# Designing a nanobody against PadR

The target was PadR, a PadR family transcriptional regulator from Actinomycetota.

Target sequence: MPTSDRTAQLRKGVLELAILAVLDRDECYSIEIIDRLGEHPALTATPGTVYPLLARLDKAEKVATRWAEAPGGPPRKYYRLTDEGRAALAEGSTAWTALSGAMHHILHLEGTE

Starting nanobody, numbered sequentially along the chain: EVQLVESGGGLVQPGGSLTLSCAASGFTFSSSSFAWYRQAPGKKRELVAGIFPGDEINYMDSVKGRFTISRDNAKNSVYLQMNSLRAEDTAVYYCARFIYEDGSDDAKDISWGQGTLVTVSS

Co-folded model of the target and the binder:
Amino acid sequence: MPTSDRTAQLRKGVLELAILAVLDRDECYSIEIIDRLGEHPALTATPGTVYPLLARLDKAEKVATRWAEAPGGPPRKYYRLTDEGRAALAEGSTAWTALSGAMHHILHLEGTE
Amino acid sequence: EVQLVESGGGLVQPGGSLTLSCAASGFTFSSSSFAWYRQAPGKKRELVAGIFPGDEINYMDSVKGRFTISRDNAKNSVYLQMNSLRAEDTAVYYCARFIYEDGSDDAKDISWGQGTLVTVSS
Repeated sequence: MPTSDRTAQLRKGVLELAILAVLDRDECYSIEIIDRLGEHPALTATPGTVYPLLARLDKAEKVATRWAEAPGGPPRKYYRLTDEGRAALAEGSTAWTALSGAMHHILHLEGTE
Repeated sequence: EVQLVESGGGLVQPGGSLTLSCAASGFTFSSSSFAWYRQAPGKKRELVAGIFPGDEINYMDSVKGRFTISRDNAKNSVYLQMNSLRAEDTAVYYCARFIYEDGSDDAKDISWGQGTLVTVSS
């Protein structure tokens, strides 16, 4: 039986939303997405976590992909938000705001900046 | 040993056609991605067309509608059908092979052929 990592469980629940938010700014390839997430230590993710999430978003048509030449290397797969992806981001952002506010209150984090 | 051998280059007039072939050996052909690159004198090597995981195909804008990349897994070969050739298509054409692991967009192995010259001239 694998040992559960509570931080990993919490992070996995929000990483899909975070990926959508990264892509809302610009089209990115996977390593760029991983780097952007890693700017926030709590959102740091590995390729083994990010690639399955990207595949799920692609299957759900929330992102679209294209292969293109990349600077200094082999061609890369670029991801961009679709209209469905933008809708999912908006819905997810609203849900996160409500959830995070409730959790902040319940965990007695009120007044913390 | 990985080998990529291009053939089919030559001299052709503008508006003409050529088919380039890339015979591949020394690896599992069906699990590989392939591309054609070209390099004109004094210019950087540029991606012309590629077949990527999931059989996704990409073309550079200037060749769309004129060039077709394909592969034949039974013959371990990749092709570039070039139609409506222009003087600007004159270059050495290279076959390249890439491996992308499942779910990855990061290539692990890159192999190059030695190239075949295409000259489009009156």

All structures and effects on binding were computational predictions, not measurements.

## CDR3 and the surface around target Ser30

In round 1, following G103L and D105T, the binder was predicted to bind far less tightly. Its Gly103 had grazed target Tyr51, while Asp105 had hydrogen-bonded to target Ser30 and rested against Trp67 and Lys77. The variant could not be placed reliably, leaving the cause unclear.

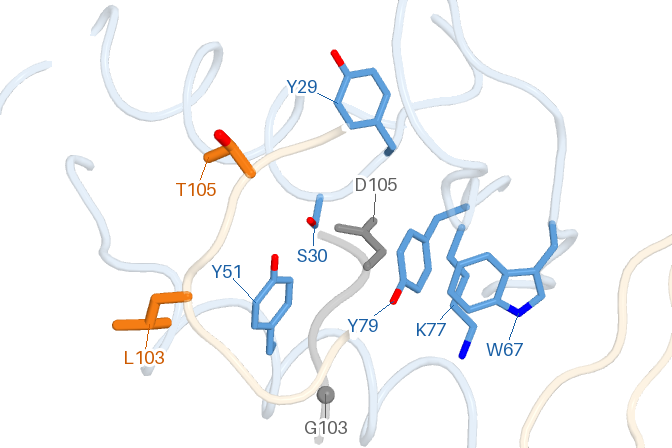
G103L and D105T overlaid on the earlier pose near target Ser30 and Tyr51, with old side chains gray, new ones orange and target residues blue. The close-ups each come from a single predicted structure, whose polar contacts are dashed; some don't hold up in repeat predictions, and the text doesn't count them.

Computationally, the round 2 binder carrying S104R and D105E bound comparably to the starting design, which was retained. Arg104 lost most of serine's contact with target Tyr51. The longer Glu105 gave up target Ser30 but hydrogen-bonded to Tyr79, perhaps in compensation.

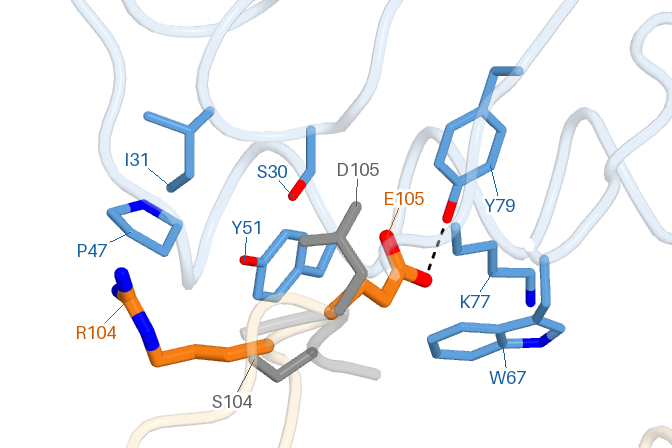
S104R and D105E near target Ser30, Tyr51 and Tyr79.

With E56D and D105V engineered in for round 3, the target was expected to find the binder a looser partner. Asp56 preserved glutamate's contacts with target Trp67. Val105 touched only target Lys77, suggesting that the hydrogen bonds to Ser30 had been lost without replacement.

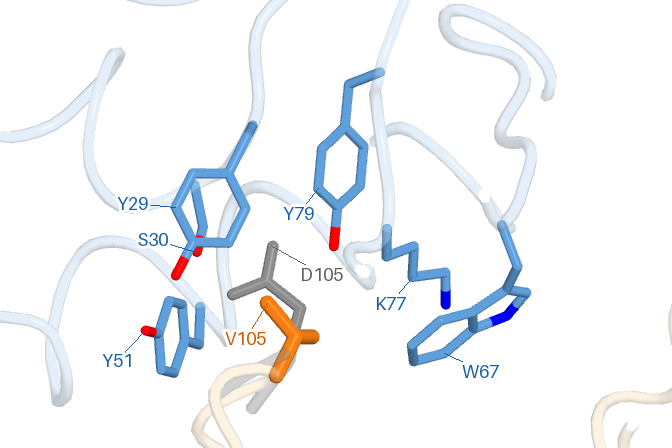
D105V near target Ser30 and Lys77.

## CDR2 and CDR3 around target Trp67 and Pro75

Had round 4's Y100M and D106Q been adopted, the predicted hold on the target would have been weaker. Tyr100 had lain against target Trp67 and hydrogen-bonded to the Pro75 backbone, while Asp106 had formed a salt bridge with target Arg76. Losing the ring or the charge may have mattered, but no dependable pose emerged.

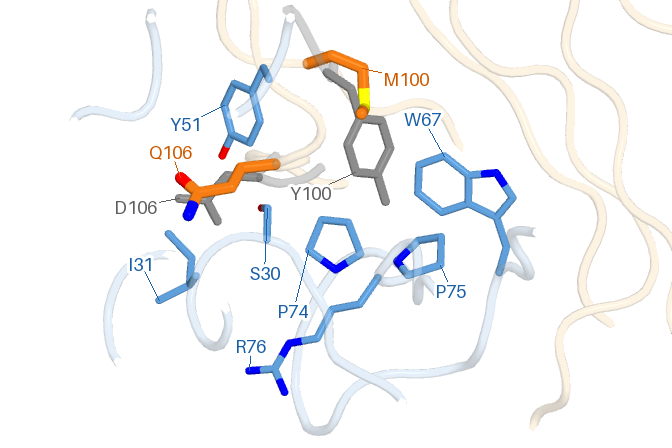
Y100M and D106Q near target Trp67, Pro75 and Arg76.

Given N58L and F98L in round 5, the model expected improved binding. Asn58 had hydrogen-bonded to the backbone of target Trp67, whereas Leu58 nestled against Trp67, Ala68 and Pro75. Leu98 kept target Pro75 but lost Pro74, and binder Met60 reached target Glu69. Covering nonpolar surface with Leu58 plausibly helped, though neither substitution was tested alone. Both were carried forward.

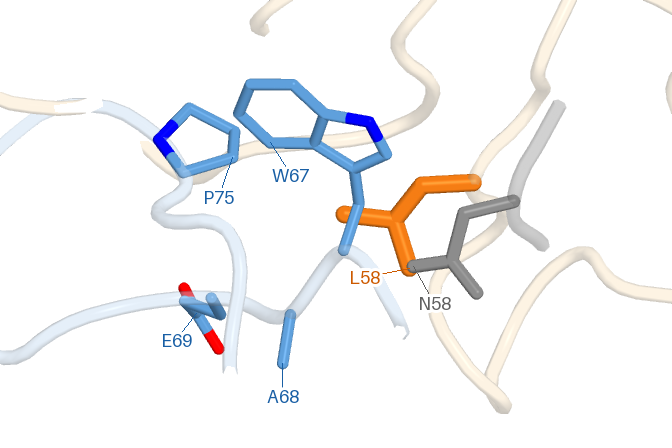
N58L near target Trp67, Ala68 and Pro75.

Round 6's Y100I and D106M variant, built from this new design, was the weaker predicted binder. Ile100 still met target Trp67 but, lacking a hydroxyl, lost the hydrogen bond to Pro75. Position 106 shifted from target Ile31 to Arg76, and binder Leu58 and Leu98 both lost target Pro75.

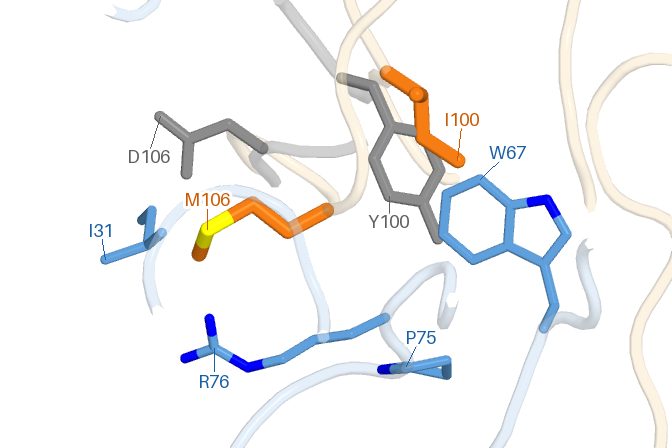
Y100I and D106M near target Trp67, Pro75 and Arg76, with the old binder overlaid on the new pose.

Following F52I and S104Q in round 7, modelled binding was less tight. Ile52 retained target Trp67 and Pro75, and Gln104 added a hydrogen bond to target Tyr51, but binder Glu56 lost its packing against Trp67. Isoleucine may have covered the two target rings less well than flat phenylalanine.

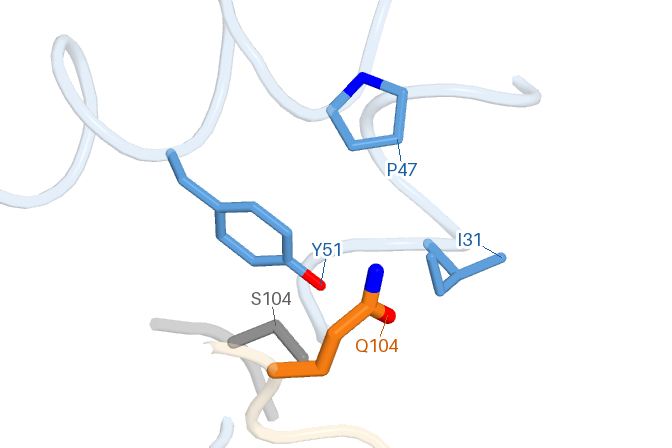
S104Q near target Ile31, Pro47 and Tyr51.

## CDR3 beside target Ile31 and Tyr51

In round 8, the binder carrying G103D and D105I was computed to bind comparably to the best design so far, which stayed in place. Asp103, like glycine, only brushed target Tyr51. Ile105 lost the hydrogen bonds to target Ser30 but lay against Ser30, Tyr51, Lys77 and Tyr79. This packing, broader than valine's, may have offset the loss.

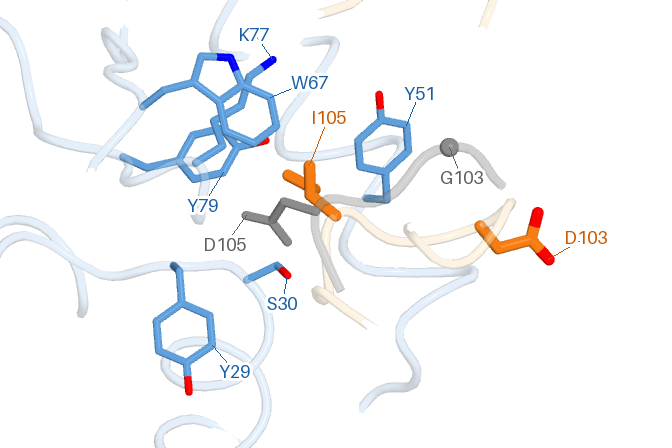
G103D and D105I near target Ser30, Tyr51, Lys77 and Tyr79.

With D106Y introduced in round 9, the target was predicted to find an essentially unchanged partner. Aspartate and tyrosine both leaned on target Ile31, suggesting that this design did not depend on the charge. The substitution was not kept.

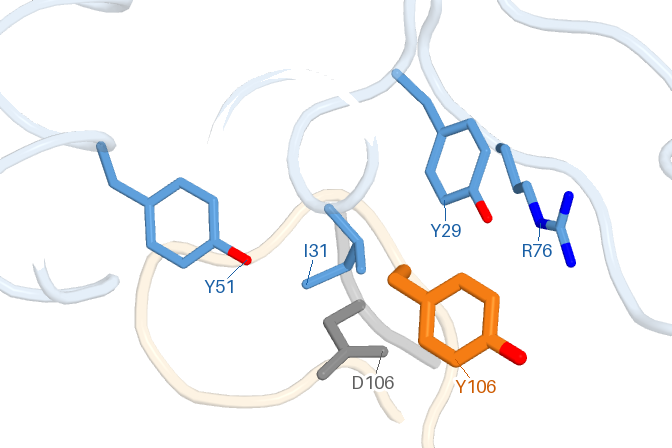
D106Y near target Ile31 and Arg76.

Had D105Y and I110L been adopted in round 10, the modelled grip would have been far weaker. Asp105 had bonded to target Ser30, and Ile110 had touched target Pro74. Tyrosine may have been too bulky, but without a trustworthy pose this remained conjecture.

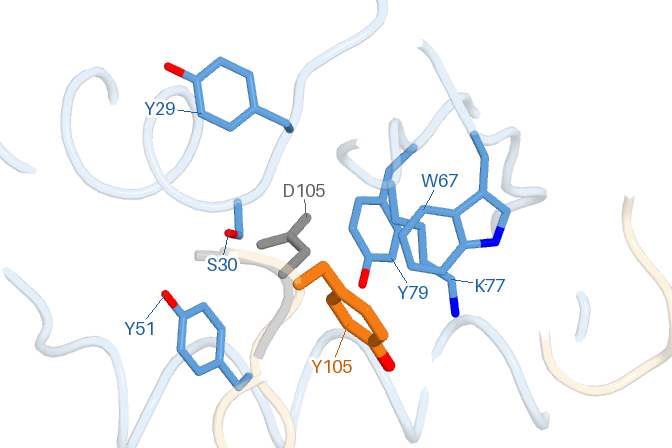
D105Y near target Ser30, Lys77 and Tyr79.

## The contacts along target Pro74 and Pro75

Given L98G and Y100G in round 11, the model expected greatly diminished binding and found no convincing placement. Leu98 had covered target Pro75, and Tyr100 had engaged target Trp67 and Pro75. Glycines removed both side chains and probably made the loop more flexible.

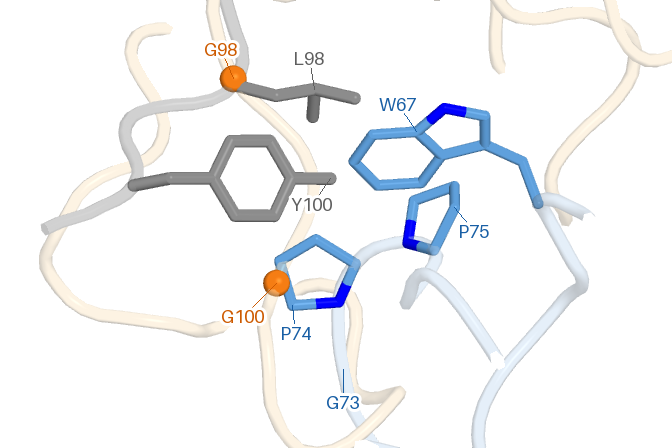
L98G and Y100G overlaid on the earlier pose near target Trp67 and Pro75.

The F52M and G103V variant of round 12 was predicted to be a much weaker binder, and its pose was uncertain. Methionine removed the ring that had met target Trp67 and Pro75, while valine added bulk near target Tyr51 and may have restricted the backbone. Either could have contributed.

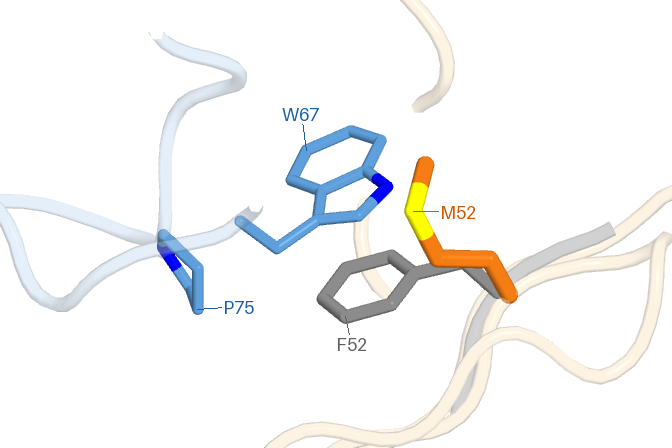
F52M overlaid on the earlier pose near target Trp67 and Pro75.

Following L58S and I110M in round 13, the binder was expected to bind about as tightly as the best design so far. Ser58 kept target Trp67 but lost Ala68 and Pro75. Met110 extended its position's reach from target Pro74 to include Gly73, and binder Glu56 gained a salt bridge with target Lys77. Gains and losses apparently balanced, and neither substitution was kept.

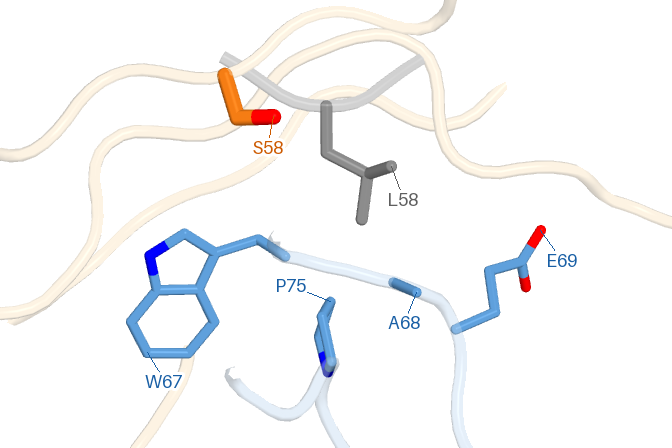
L58S near target Trp67, Ala68 and Pro75.

## The strand around target Lys77

Computationally, round 14's D105S binder compared very favorably with the best design so far. Like aspartate, Ser105 hydrogen-bonded to the side chain and backbone of target Ser30. It also bonded to Ser30 through its own backbone, touched target Tyr29, and engaged the backbone of target Lys77 with both its hydroxyl and its main chain. The binder's Gly103 backbone bonded to target Tyr79. A small, uncharged hydroxyl group probably let the loop settle closer, and D105S was carried forward.

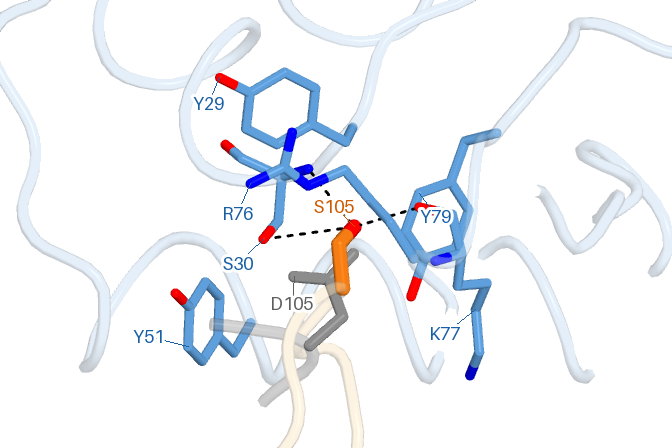
D105S near target Tyr29, Ser30, Lys77 and Tyr79.

With P53E and S104G added in round 15, the target was expected to find a tighter partner. Pro53 had made no lasting contact, whereas Glu53 formed a salt bridge with target Lys77. Gly104 surrendered most of serine's packing against target Tyr51, which binder Glu101 now met. Charge pairing, loop freedom or both may have helped, and both substitutions were kept.

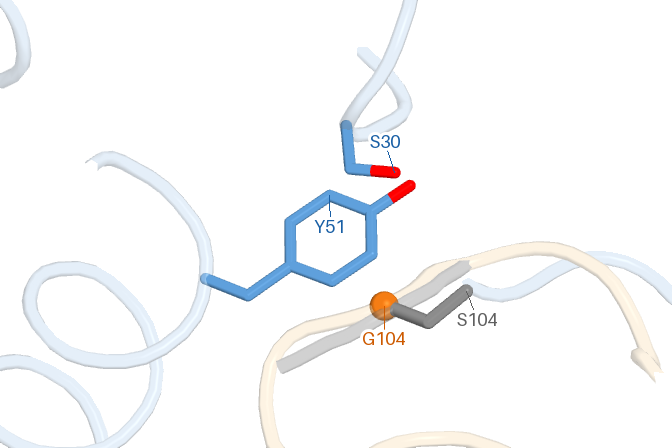
S104G near target Ser30 and Tyr51.

## The surface around target Pro75 and Arg76

Had round 16's L58S and Y100L been adopted, the predicted hold would have been much weaker. Leu58 had touched target Ala68 and Pro75, and Tyr100 had bridged target Trp67 and Pro75. No reliable pose emerged. Since L58S had been tolerated earlier, albeit in another setting, losing tyrosine seemed the likelier cause.

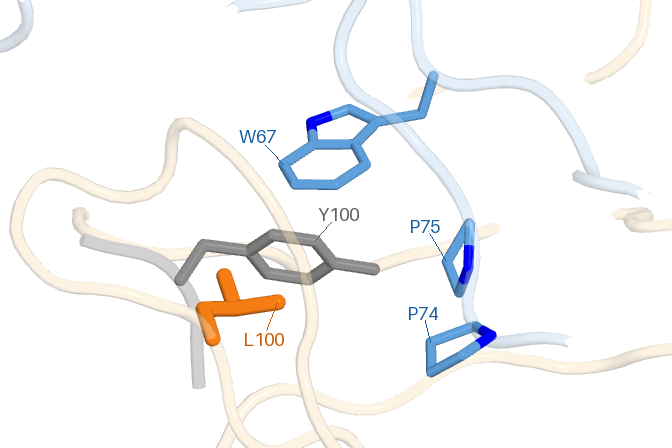
Y100L near target Trp67, Pro74 and Pro75.

Given E101D and D106G in round 17, the model expected sharply diminished binding. Asp101 added a hydrogen bond to target Tyr51, but Gly106 lost the salt bridge that Asp106 made with target Arg76 in this design. Binder Ser105 also lost some bonding to target Ser30, suggesting that the loop had shifted.

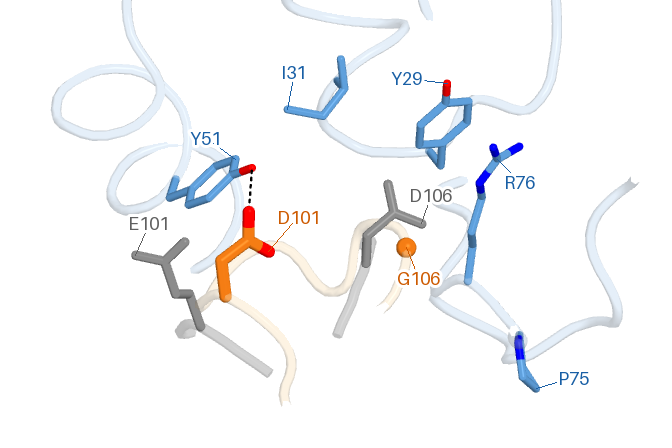
E101D and D106G near target Tyr51 and Arg76.

Round 18's F52D and D106P variant was by far the weaker predicted binder beside the best design so far. Asp52 kept target Trp67 but lost Pro75, and Pro106 traded the salt bridge with target Arg76 for contact with Ile31. A charge on nonpolar surface and a stiffened loop were both plausible costs.

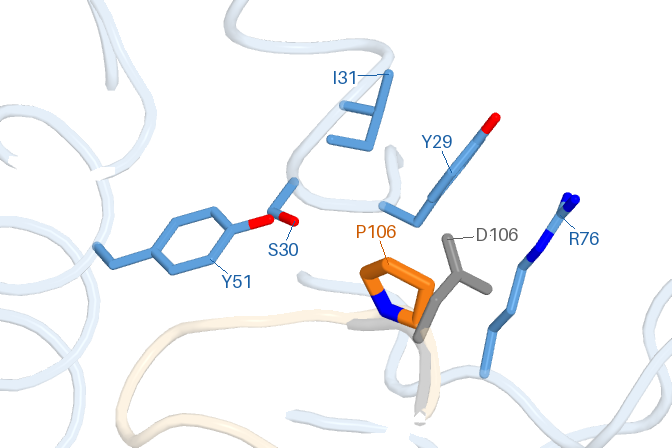
D106P near target Ile31 and Arg76.

## The whole interface

The best design overall combined P53E, N58L, F98L, S104G and D105S. It had a confidently modelled interface and was predicted to bind far better than the starting nanobody.

Final sequence: EVQLVESGGGLVQPGGSLTLSCAASGFTFSSSSFAWYRQAPGKKRELVAGIFEGDEILYMDSVKGRFTISRDNAKNSVYLQMNSLRAEDTAVYYCARLIYEDGGSDAKDISWGQGTLVTVSS

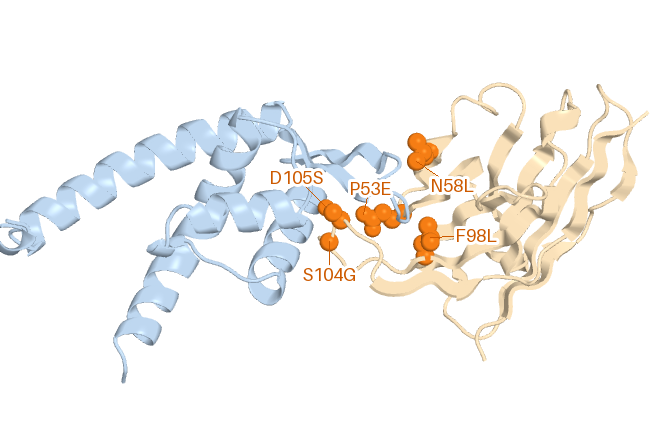
The final complex, with the target pale blue, the binder pale orange and the substituted side chains as orange spheres.

The predictions favored covering target Trp67 and Pro75 with aromatic binder residues, Phe52 and Tyr100, the latter also supplying a hydrogen bond to the target backbone. Every variant that replaced either fared worse, although each carried a second substitution. Leucines at binder positions 58 and 98 were favored as a pair.

The clearest preference was for a small, polar serine at binder position 105, bonding to target Ser30 and Lys77. Acidic Glu53, favored together with Gly104, paired with target Lys77. Asp106 paired with target Arg76, though tyrosine had been tolerated at that position earlier. The predictions argued against removing the aromatic rings and, less certainly because the substitutions came in pairs, against leucine or valine at binder position 103, tyrosine at 105, and glycine or proline at 106.